# A minibinder against a Meloidogyne enterolobii glucuronosyltransferase

A phenylalanine on a target helix, ringed by binder side chains, marks this site on a glucuronosyltransferase from Meloidogyne enterolobii.

Target sequence: MSRLQVSYASSFSSPSVPVKYLSEKNENKYFLEKAKVKLFVTHGGQNSFNEILKAGVPMIVIPFFGDQLFNATIAEYLGIGLSIKPGDFIEKFQEAFNKIMDKRLLIRPSSYQKNAQEIAKTIKKLIEDKLTFSLTLLKRL

Starting minibinder, 74 residues: MTRFIADINGDELEIILDDEGFSDEFIEMIISVIIEVLSRQMKKLIDDKKVSRGEIYIIDDNGDFFFEVDIEKV

Predicted starting complex, target first:
């Protein structure tokens, strides 16, 4: 009846497999808007880290140095992510993926996903409260 | 950024690789590992009869990169 069919992009050091290529120059936003983000993989730079926190999605952090190392520690402490050393990524990604996604794969939120959502809600409320306070001060001027 | 989109019985999920700050060689390795893990998990769901069919798409910032795994039960 049916078979597994796999294609890789030719730009990768992957097995020689035919690449199915589609250009989306006009950025089919309807198709992309239906996608549900469940995981970010990031180096943990401060800008990216902050944006992922606001998005309310778990992360796997691959930190090299500086703020990345600190942010990786924060992600694990908050239970919103896992850290993998760059040299360990091949060996450790499957296990980290399974922890974040395994029992709640695709449809049901894991503890990581619930934690990330709560952090994002807290951040949103703090931003809203700060804006409300600032607007109140401006009105008295 | 590189987006991995899995379509499972009409339900979609997305994994985002924030590829800023990685070397090109490291990015290629990350993408290969993510594809392998997603494909393995999708095949497991199909083998366990929780999913009848699945596809995995990969889209870069330019929309020019596309990888597809079409997994069906034999």
């Amino acid at each position: 009846m049916s078979r597994l069919q796999v294609s890789y992009a030719s730009s990768f050091s992957s097995p020689s497999v035919p690449v199915k290529y589609l250009s989306e120059k006009n950025e089919n936003k309807y198709f992309l808007e239906k996608a549900k983000v469940k995981l970010f993989v990031t180096h943990g730079g401060q800008n990216s880290f902050n944006e992922i926190l606001k998005a309310g999605v778990p992360m796997i952090v691959i930190p090299f140095f500086g703020d990345q190392l600190f942010n990786a520690t924060i992600a694990e402490y908050l239970g919103i992510g896992l850290s993998i050393k760059p040299g360990d990524f091949i060996e450790k990604f499957q296990e980290a993926f399974n922890k974040i996604m395994d029992k709640r794969l695709l449809i049901r939120p894991s503890s990581y996903q619930k934690n990330a959502q709560e952090i994002a809600k807290t951040i949103k409320k703090l931003i809203e409260d700060k804006l409300t306070f600032s607007l109140t001060l401006l009105k008295r001027l | 950024m590189t987006r991995f989109i899995a379509d499972i019985n009409g339900d979609e999920l997305e994994i985002i690789l924030d590829d800023e700050g990685f070397s090109d060689e490291f990015i290629e390795m990350i993408i290969s590992v993510i594809i392998e893990v997603l494909s393995r998990q999708m095949k497991k769901l199909i083998d366990d009869k929780k999913v009848s069919r699945g596809e995995i798409y990969i889209i870069d910032d330019n929309g020019d990169f596309f990888f597809e795994v079409d997994i069906e039960k034999v």

That residue is Phe97, which forms a hydrophobic surface with the target's Phe89 and Phe93. The binder lays its first helix there and pairs its second strand with the target strand around Leu39 and Val41. All structures and outcomes here are computed, and none is measured. Each round applies its changes to the best design so far.

## The interface rim

Round 1. Variant E20S/F67L has about the same predicted affinity as the start and is set aside. The backbone hydrogen bond from binder loop position 20 to target His43 fades to a glancing contact, and position 67, on the fourth strand, leaves target Tyr8. Neither contact appears essential.

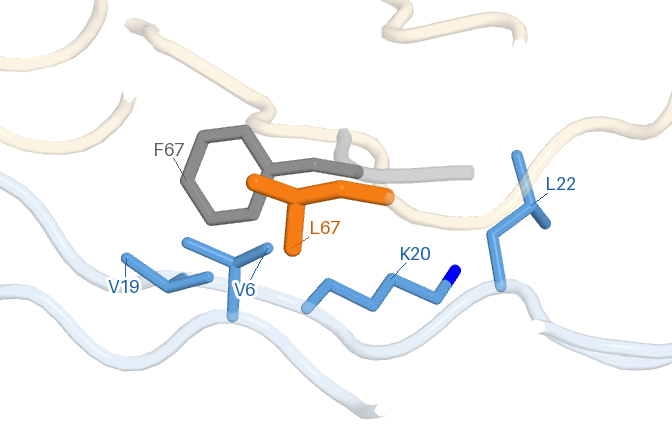
F67L near target Val6, Val19, Lys20 and Leu22, with the old binder laid onto the new pose, the old side chain gray, the new orange and target residues blue. In every panel, a dashed line is a polar contact in that particular model; the text counts only contacts that most of the models share.

Round 2. With D70E/I71L, the binder is predicted to bind as before, so the start stands. On its fourth strand, position 70 stays unengaged while Leu71 reaches target Phe12. The shifted pose takes binder Ile35 and Phe67 off target Tyr8, perhaps cancelling any gain.

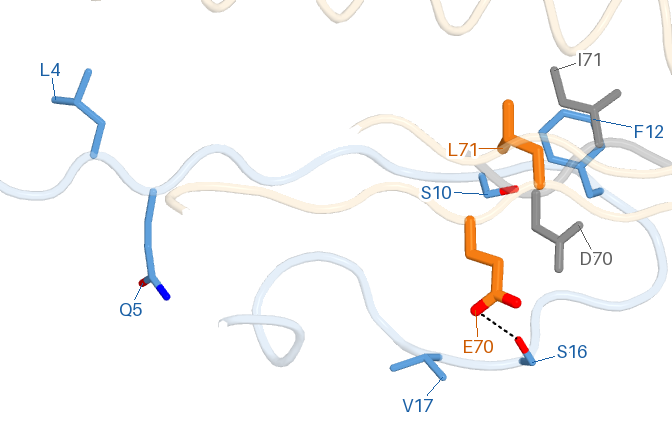
D70E/I71L with target Leu4, Gln5, Ser10 and Phe12.

## The paired strand and the start of the helix

Round 3. L13A/I15M is computed to reduce affinity and is dropped. On the binder's second strand, Ala13 keeps target Leu106 and adds Lys38, while Met15 reaches beyond target Leu39 to Val41 and Phe97. However, binder Ile8 loses target Leu106. The longer methionine may disturb the fit, or alanine may leave a gap.

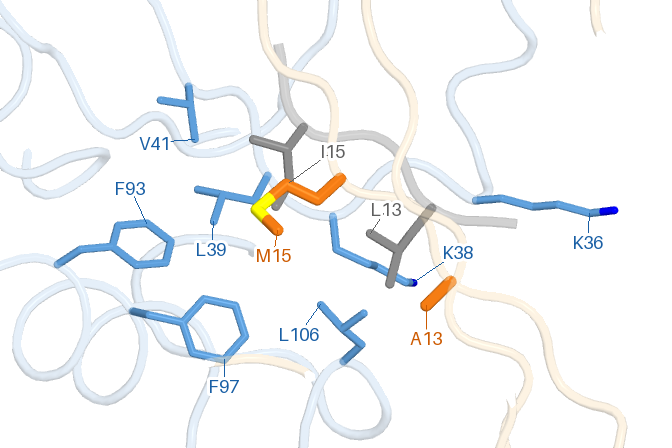
L13A/I15M with target Lys38, Leu39, Val41, Phe97 and Leu106.

Round 4. Adding F26Y/V69A should leave binding about the same, and neither is kept. On the binder helix, Tyr26 preserves phenylalanine's packing against target Ile62, Phe64 and Pro86 and adds a hydrogen bond to the Pro86 backbone. Binder position 69 stays unengaged, while Glu12 and Glu14 give up interactions with target Ala35.

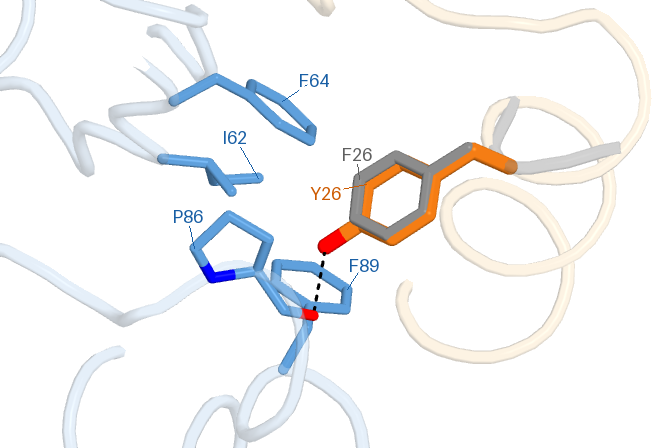
F26Y with target Ile62, Phe64 and Pro86, the old binder laid onto the new pose.

Round 5. The changes I16S/F26S make the predicted hold far looser and are discarded. Binder Ser16 retains its backbone pairing and touches target Phe40, but loses isoleucine's contact with Val37. Binder Ser26 leaves its hydrophobic patch altogether. Small polar side chains probably cover both surfaces poorly, though their separate costs are unknown.

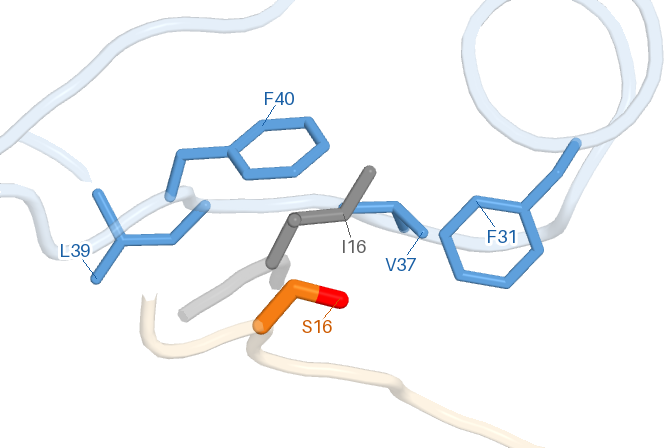
I16S with target Phe31, Val37, Leu39 and Phe40.

## The helix and its flanking strands

Round 6. Relative to the best design so far, I31W/E68Y gives an equivalent predicted binder and is not retained. Binder helix position 31 has no lasting target contact either way. On the fourth strand, position 68 trades a salt bridge with target Lys20 for a backbone hydrogen bond with Ala9, possibly an even exchange.

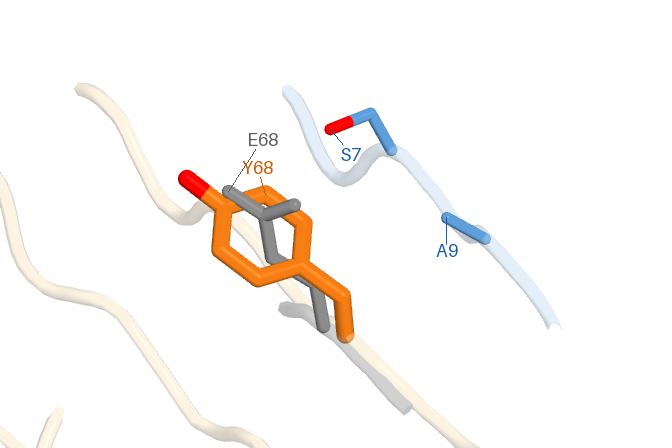
E68Y with target Ser7 and Ala9, the old binder laid onto the new pose.

Round 7. Variant S32P/Q41F gains predicted affinity and becomes the best design so far. Where binder Gln41 rests against target Phe97 and Leu105, Phe41 meets Phe97, Met101, Asp102 and Lys103. An aromatic ring plausibly suits the phenylalanine and methionine better than a polar amide does. Binder position 32 stays off the target, but proline can bend a helix and may contribute to the shifted pose.

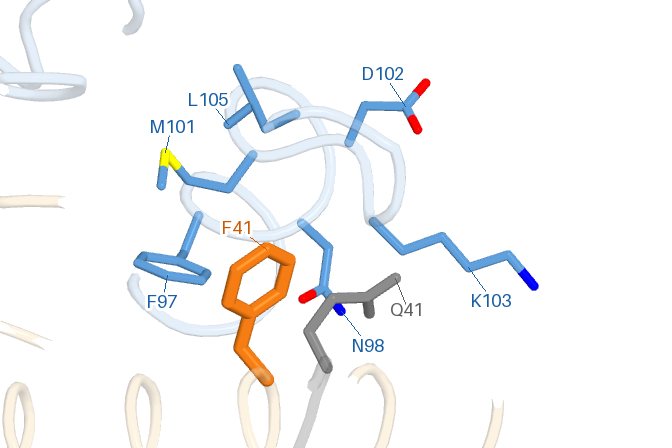
Q41F with target Phe97, Met101, Asp102, Lys103 and Leu105.

Round 8. With I15V/R40E, the binder is predicted to bind more readily, and both changes carry forward. Binder Val15 keeps target Leu39 but gives up Phe97, which binder Leu38 now touches. On the helix, Glu40 loses arginine's hydrogen bond to target Gln94. The smaller valine may let the helix settle, but the contacts do not establish which change helps.

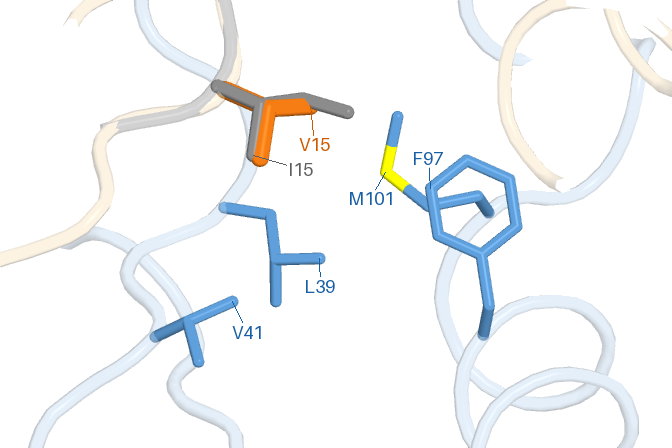
I15V with target Leu39, Val41, Phe97 and Met101, the old binder laid onto the new pose.

Round 9. F26I/F65V is modelled as affinity-reducing and is dropped. Binder Ile26 holds target Phe64 but loses Ile62 and Pro86, while binder loop position 65 remains unengaged. Hydrophobicity alone seems insufficient at 26, where a ring spans the patch.

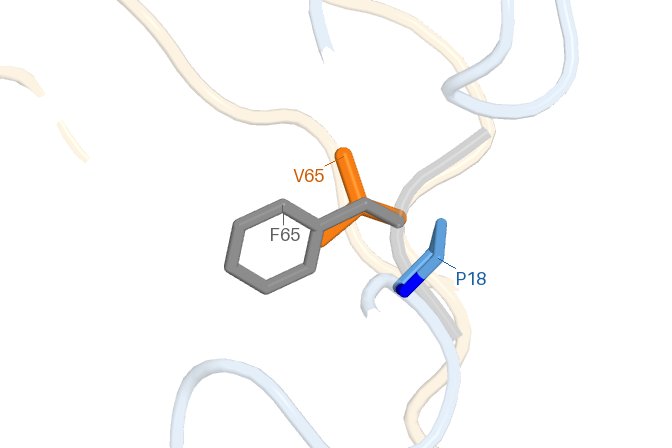
F65V with target Pro18, the old binder laid onto the new pose.

Round 10. Adding K43Y/I71F should weaken binding, so neither stays. Neither binder position, on the helix and fourth strand respectively, holds the target before or after. The pose shifts and binder Glu14 loses its backbone bonds to target Lys36 and Lys38, but direct contacts do not explain why.

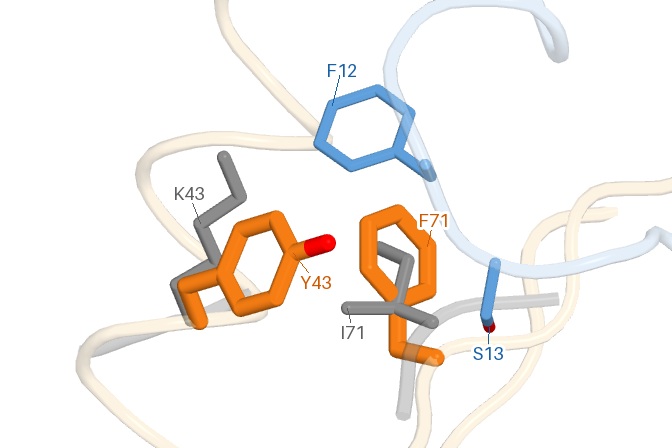
K43Y/I71F with target Phe12 and Ser13, the old binder laid onto the new pose.

Round 11. The changes E14M/M29R loosen the predicted hold and are set aside. Binder Met14 keeps glutamate's backbone bonds and its contact with target Val37. On the helix, position 29 moves from target Ile90 to Phe89, while binder Ile34 and Leu38 lose target Phe89 and Phe97 respectively. Arginine's charge may suit this nonpolar face poorly.

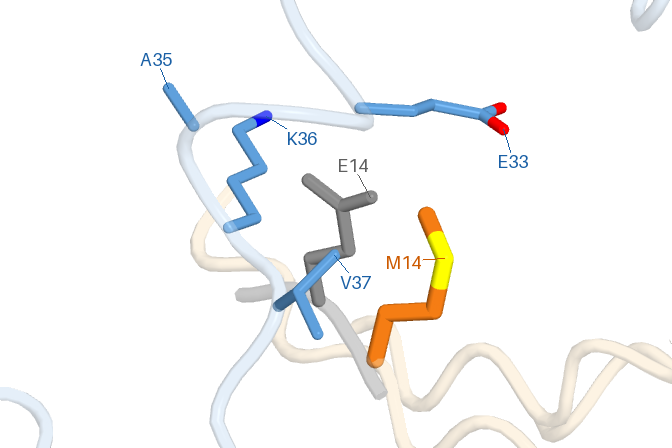
E14M with target Glu33, Ala35, Lys36 and Val37.

Round 12. Relative to the best design so far, V15T/F67L gives a far poorer predicted binder and is discarded. Beforehand, binder Val15 touches target Leu39, and binder Phe67 touches target Ser2 and Leu4. The variant cannot be placed reliably, so its contacts are unknown. Threonine's hydroxyl in a nonpolar spot is a plausible cause, since F67L is tolerated in round 1, albeit with different neighbours.

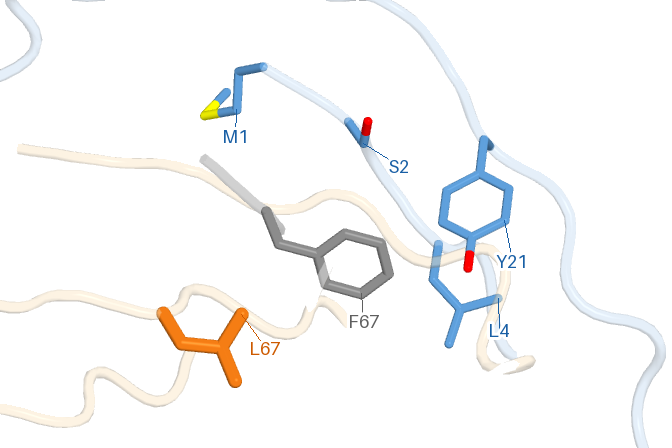
F67L with target Met1, Ser2, Leu4 and Tyr21, the variant laid onto the earlier design's pose.

Round 13. Variant V37I/D70N shows a large loss of predicted affinity and is dropped. Binder Ile37 meets target Phe93, Gln94 and Phe97 just as valine does. Binder position 70 goes from grazing the target to a backbone bond with its Ser7. Binder Glu14 switches backbone partners from target Lys36 and Lys38 to Val37 and Leu39. Either extra bulk at 37 or the new bond could drive this slip in strand register.

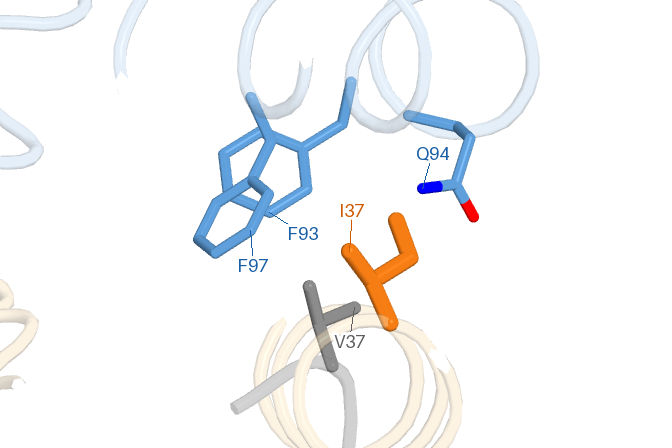
V37I with target Phe93, Gln94 and Phe97.

Round 14. With R3E/F26V, the binder is expected to bind far less readily, and neither change is kept. Position 3, on its first strand, stays unengaged. Binder Val26 retains only target Phe64, and the strand pairing slips again. Losing the ring is the likelier cause, although the charge reversal is not tested separately.

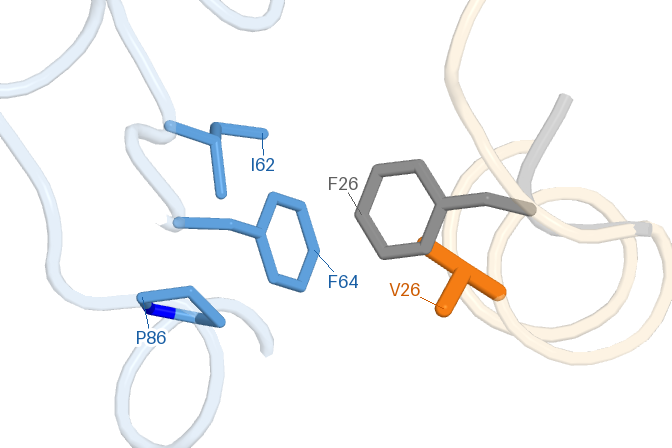
F26V with target Ile62, Phe64 and Pro86.

## The ends of the strand and helix

Round 15. L17F/F65Y is computed to reduce affinity and is set aside. Binder Phe17 touches target Val41 as leucine does, and loop position 65 now brushes target Lys29. Binder Ile34 loses target Phe89, perhaps through crowding by the larger residue at 17, but the contacts explain little.

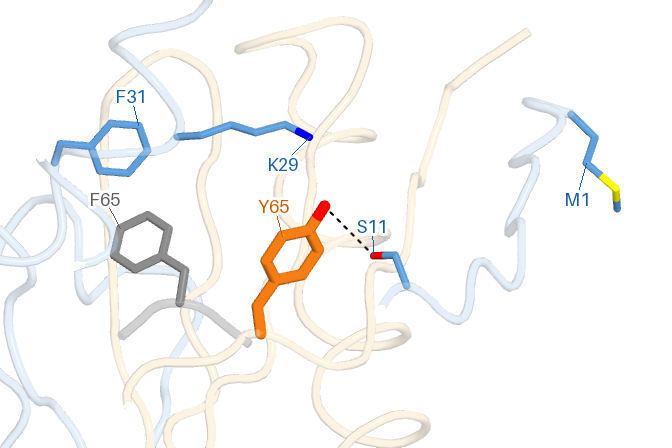
F65Y with target Met1, Ser11, Lys29 and Phe31.

Round 16. Adding F41Y/K43E should make binding weaker, so both are dropped. Binder Tyr41 keeps target Phe97 and Met101 but loses Asp102 and Lys103, suggesting that the hydroxyl fits poorly beside that loop. Binder position 43 still has no stable target contact, though both rounds that replace its lysine fare worse.

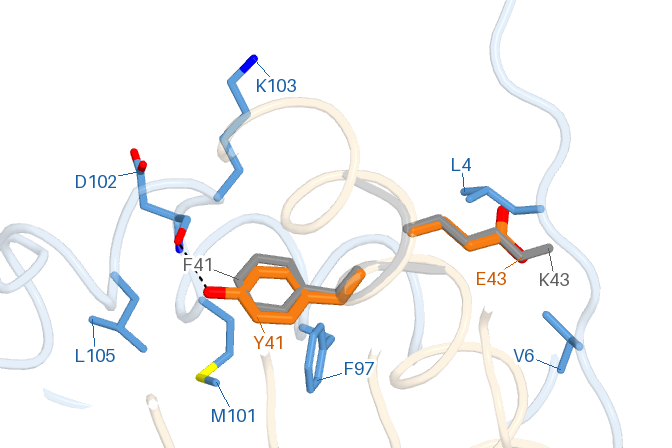
F41Y/K43E with target Phe97, Met101, Asp102 and Lys103.

Round 17. Relative to the best design so far, E12H/F65L gives an equivalent predicted binder and is not adopted. Binder strand position 12 moves from target Ala35 to Lys36, and the previously unengaged position 65 skims target Val17 and Leu22. Both peripheral positions seem to allow some variation.

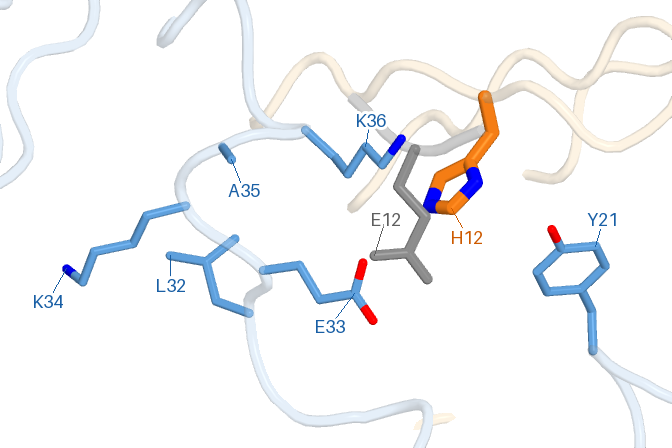
E12H with target Leu32, Lys34, Ala35 and Lys36.

## The whole interface

The overall best design comes from round 8 and carries I15V/S32P/R40E/Q41F. It is predicted to bind far better than the start, with a confidently modelled interface.

Final sequence: MTRFIADINGDELEVILDDEGFSDEFIEMIIPVIIEVLSEFMKKLIDDKKVSRGEIYIIDDNGDFFFEVDIEKV

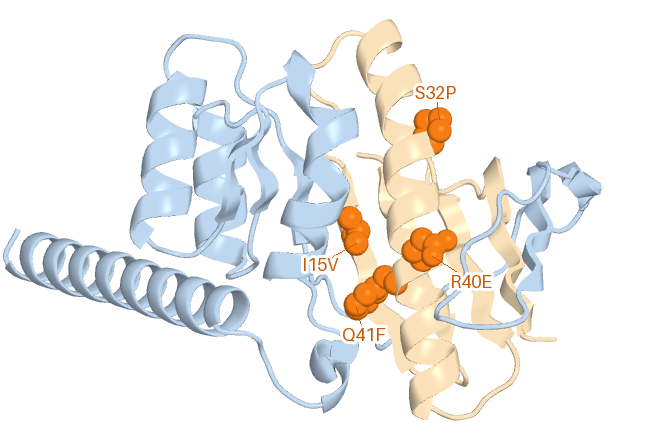
The final complex, with the target pale blue, the binder pale orange and the I15V/S32P/R40E/Q41F side chains as orange spheres.

The predictions favor a binder strand held in register, with Glu14, Ile16 and Asp18 making backbone bonds to the target between Lys36 and Val41. They favor compact, nonpolar valine at binder position 15 and aliphatic side chains at 16 and 17. Binder Phe22 and an aromatic ring at 26, phenylalanine or tyrosine, cover target Ile62 and Phe64.

Along the binder helix, they favor hydrophobic Met29, Ile30, Val33, Ile34, Val37 and Leu38 against the target surface from Phe89 to Phe97, followed by phenylalanine at 41 beside target Phe97 and Met101.

Because the changes come in pairs, single-position preferences remain inferences. With that limit, the predictions argue against losing the ring at 26, polar residues at 15 or 16, arginine at 29, and extra bulk at 15, 17, 37 or 41.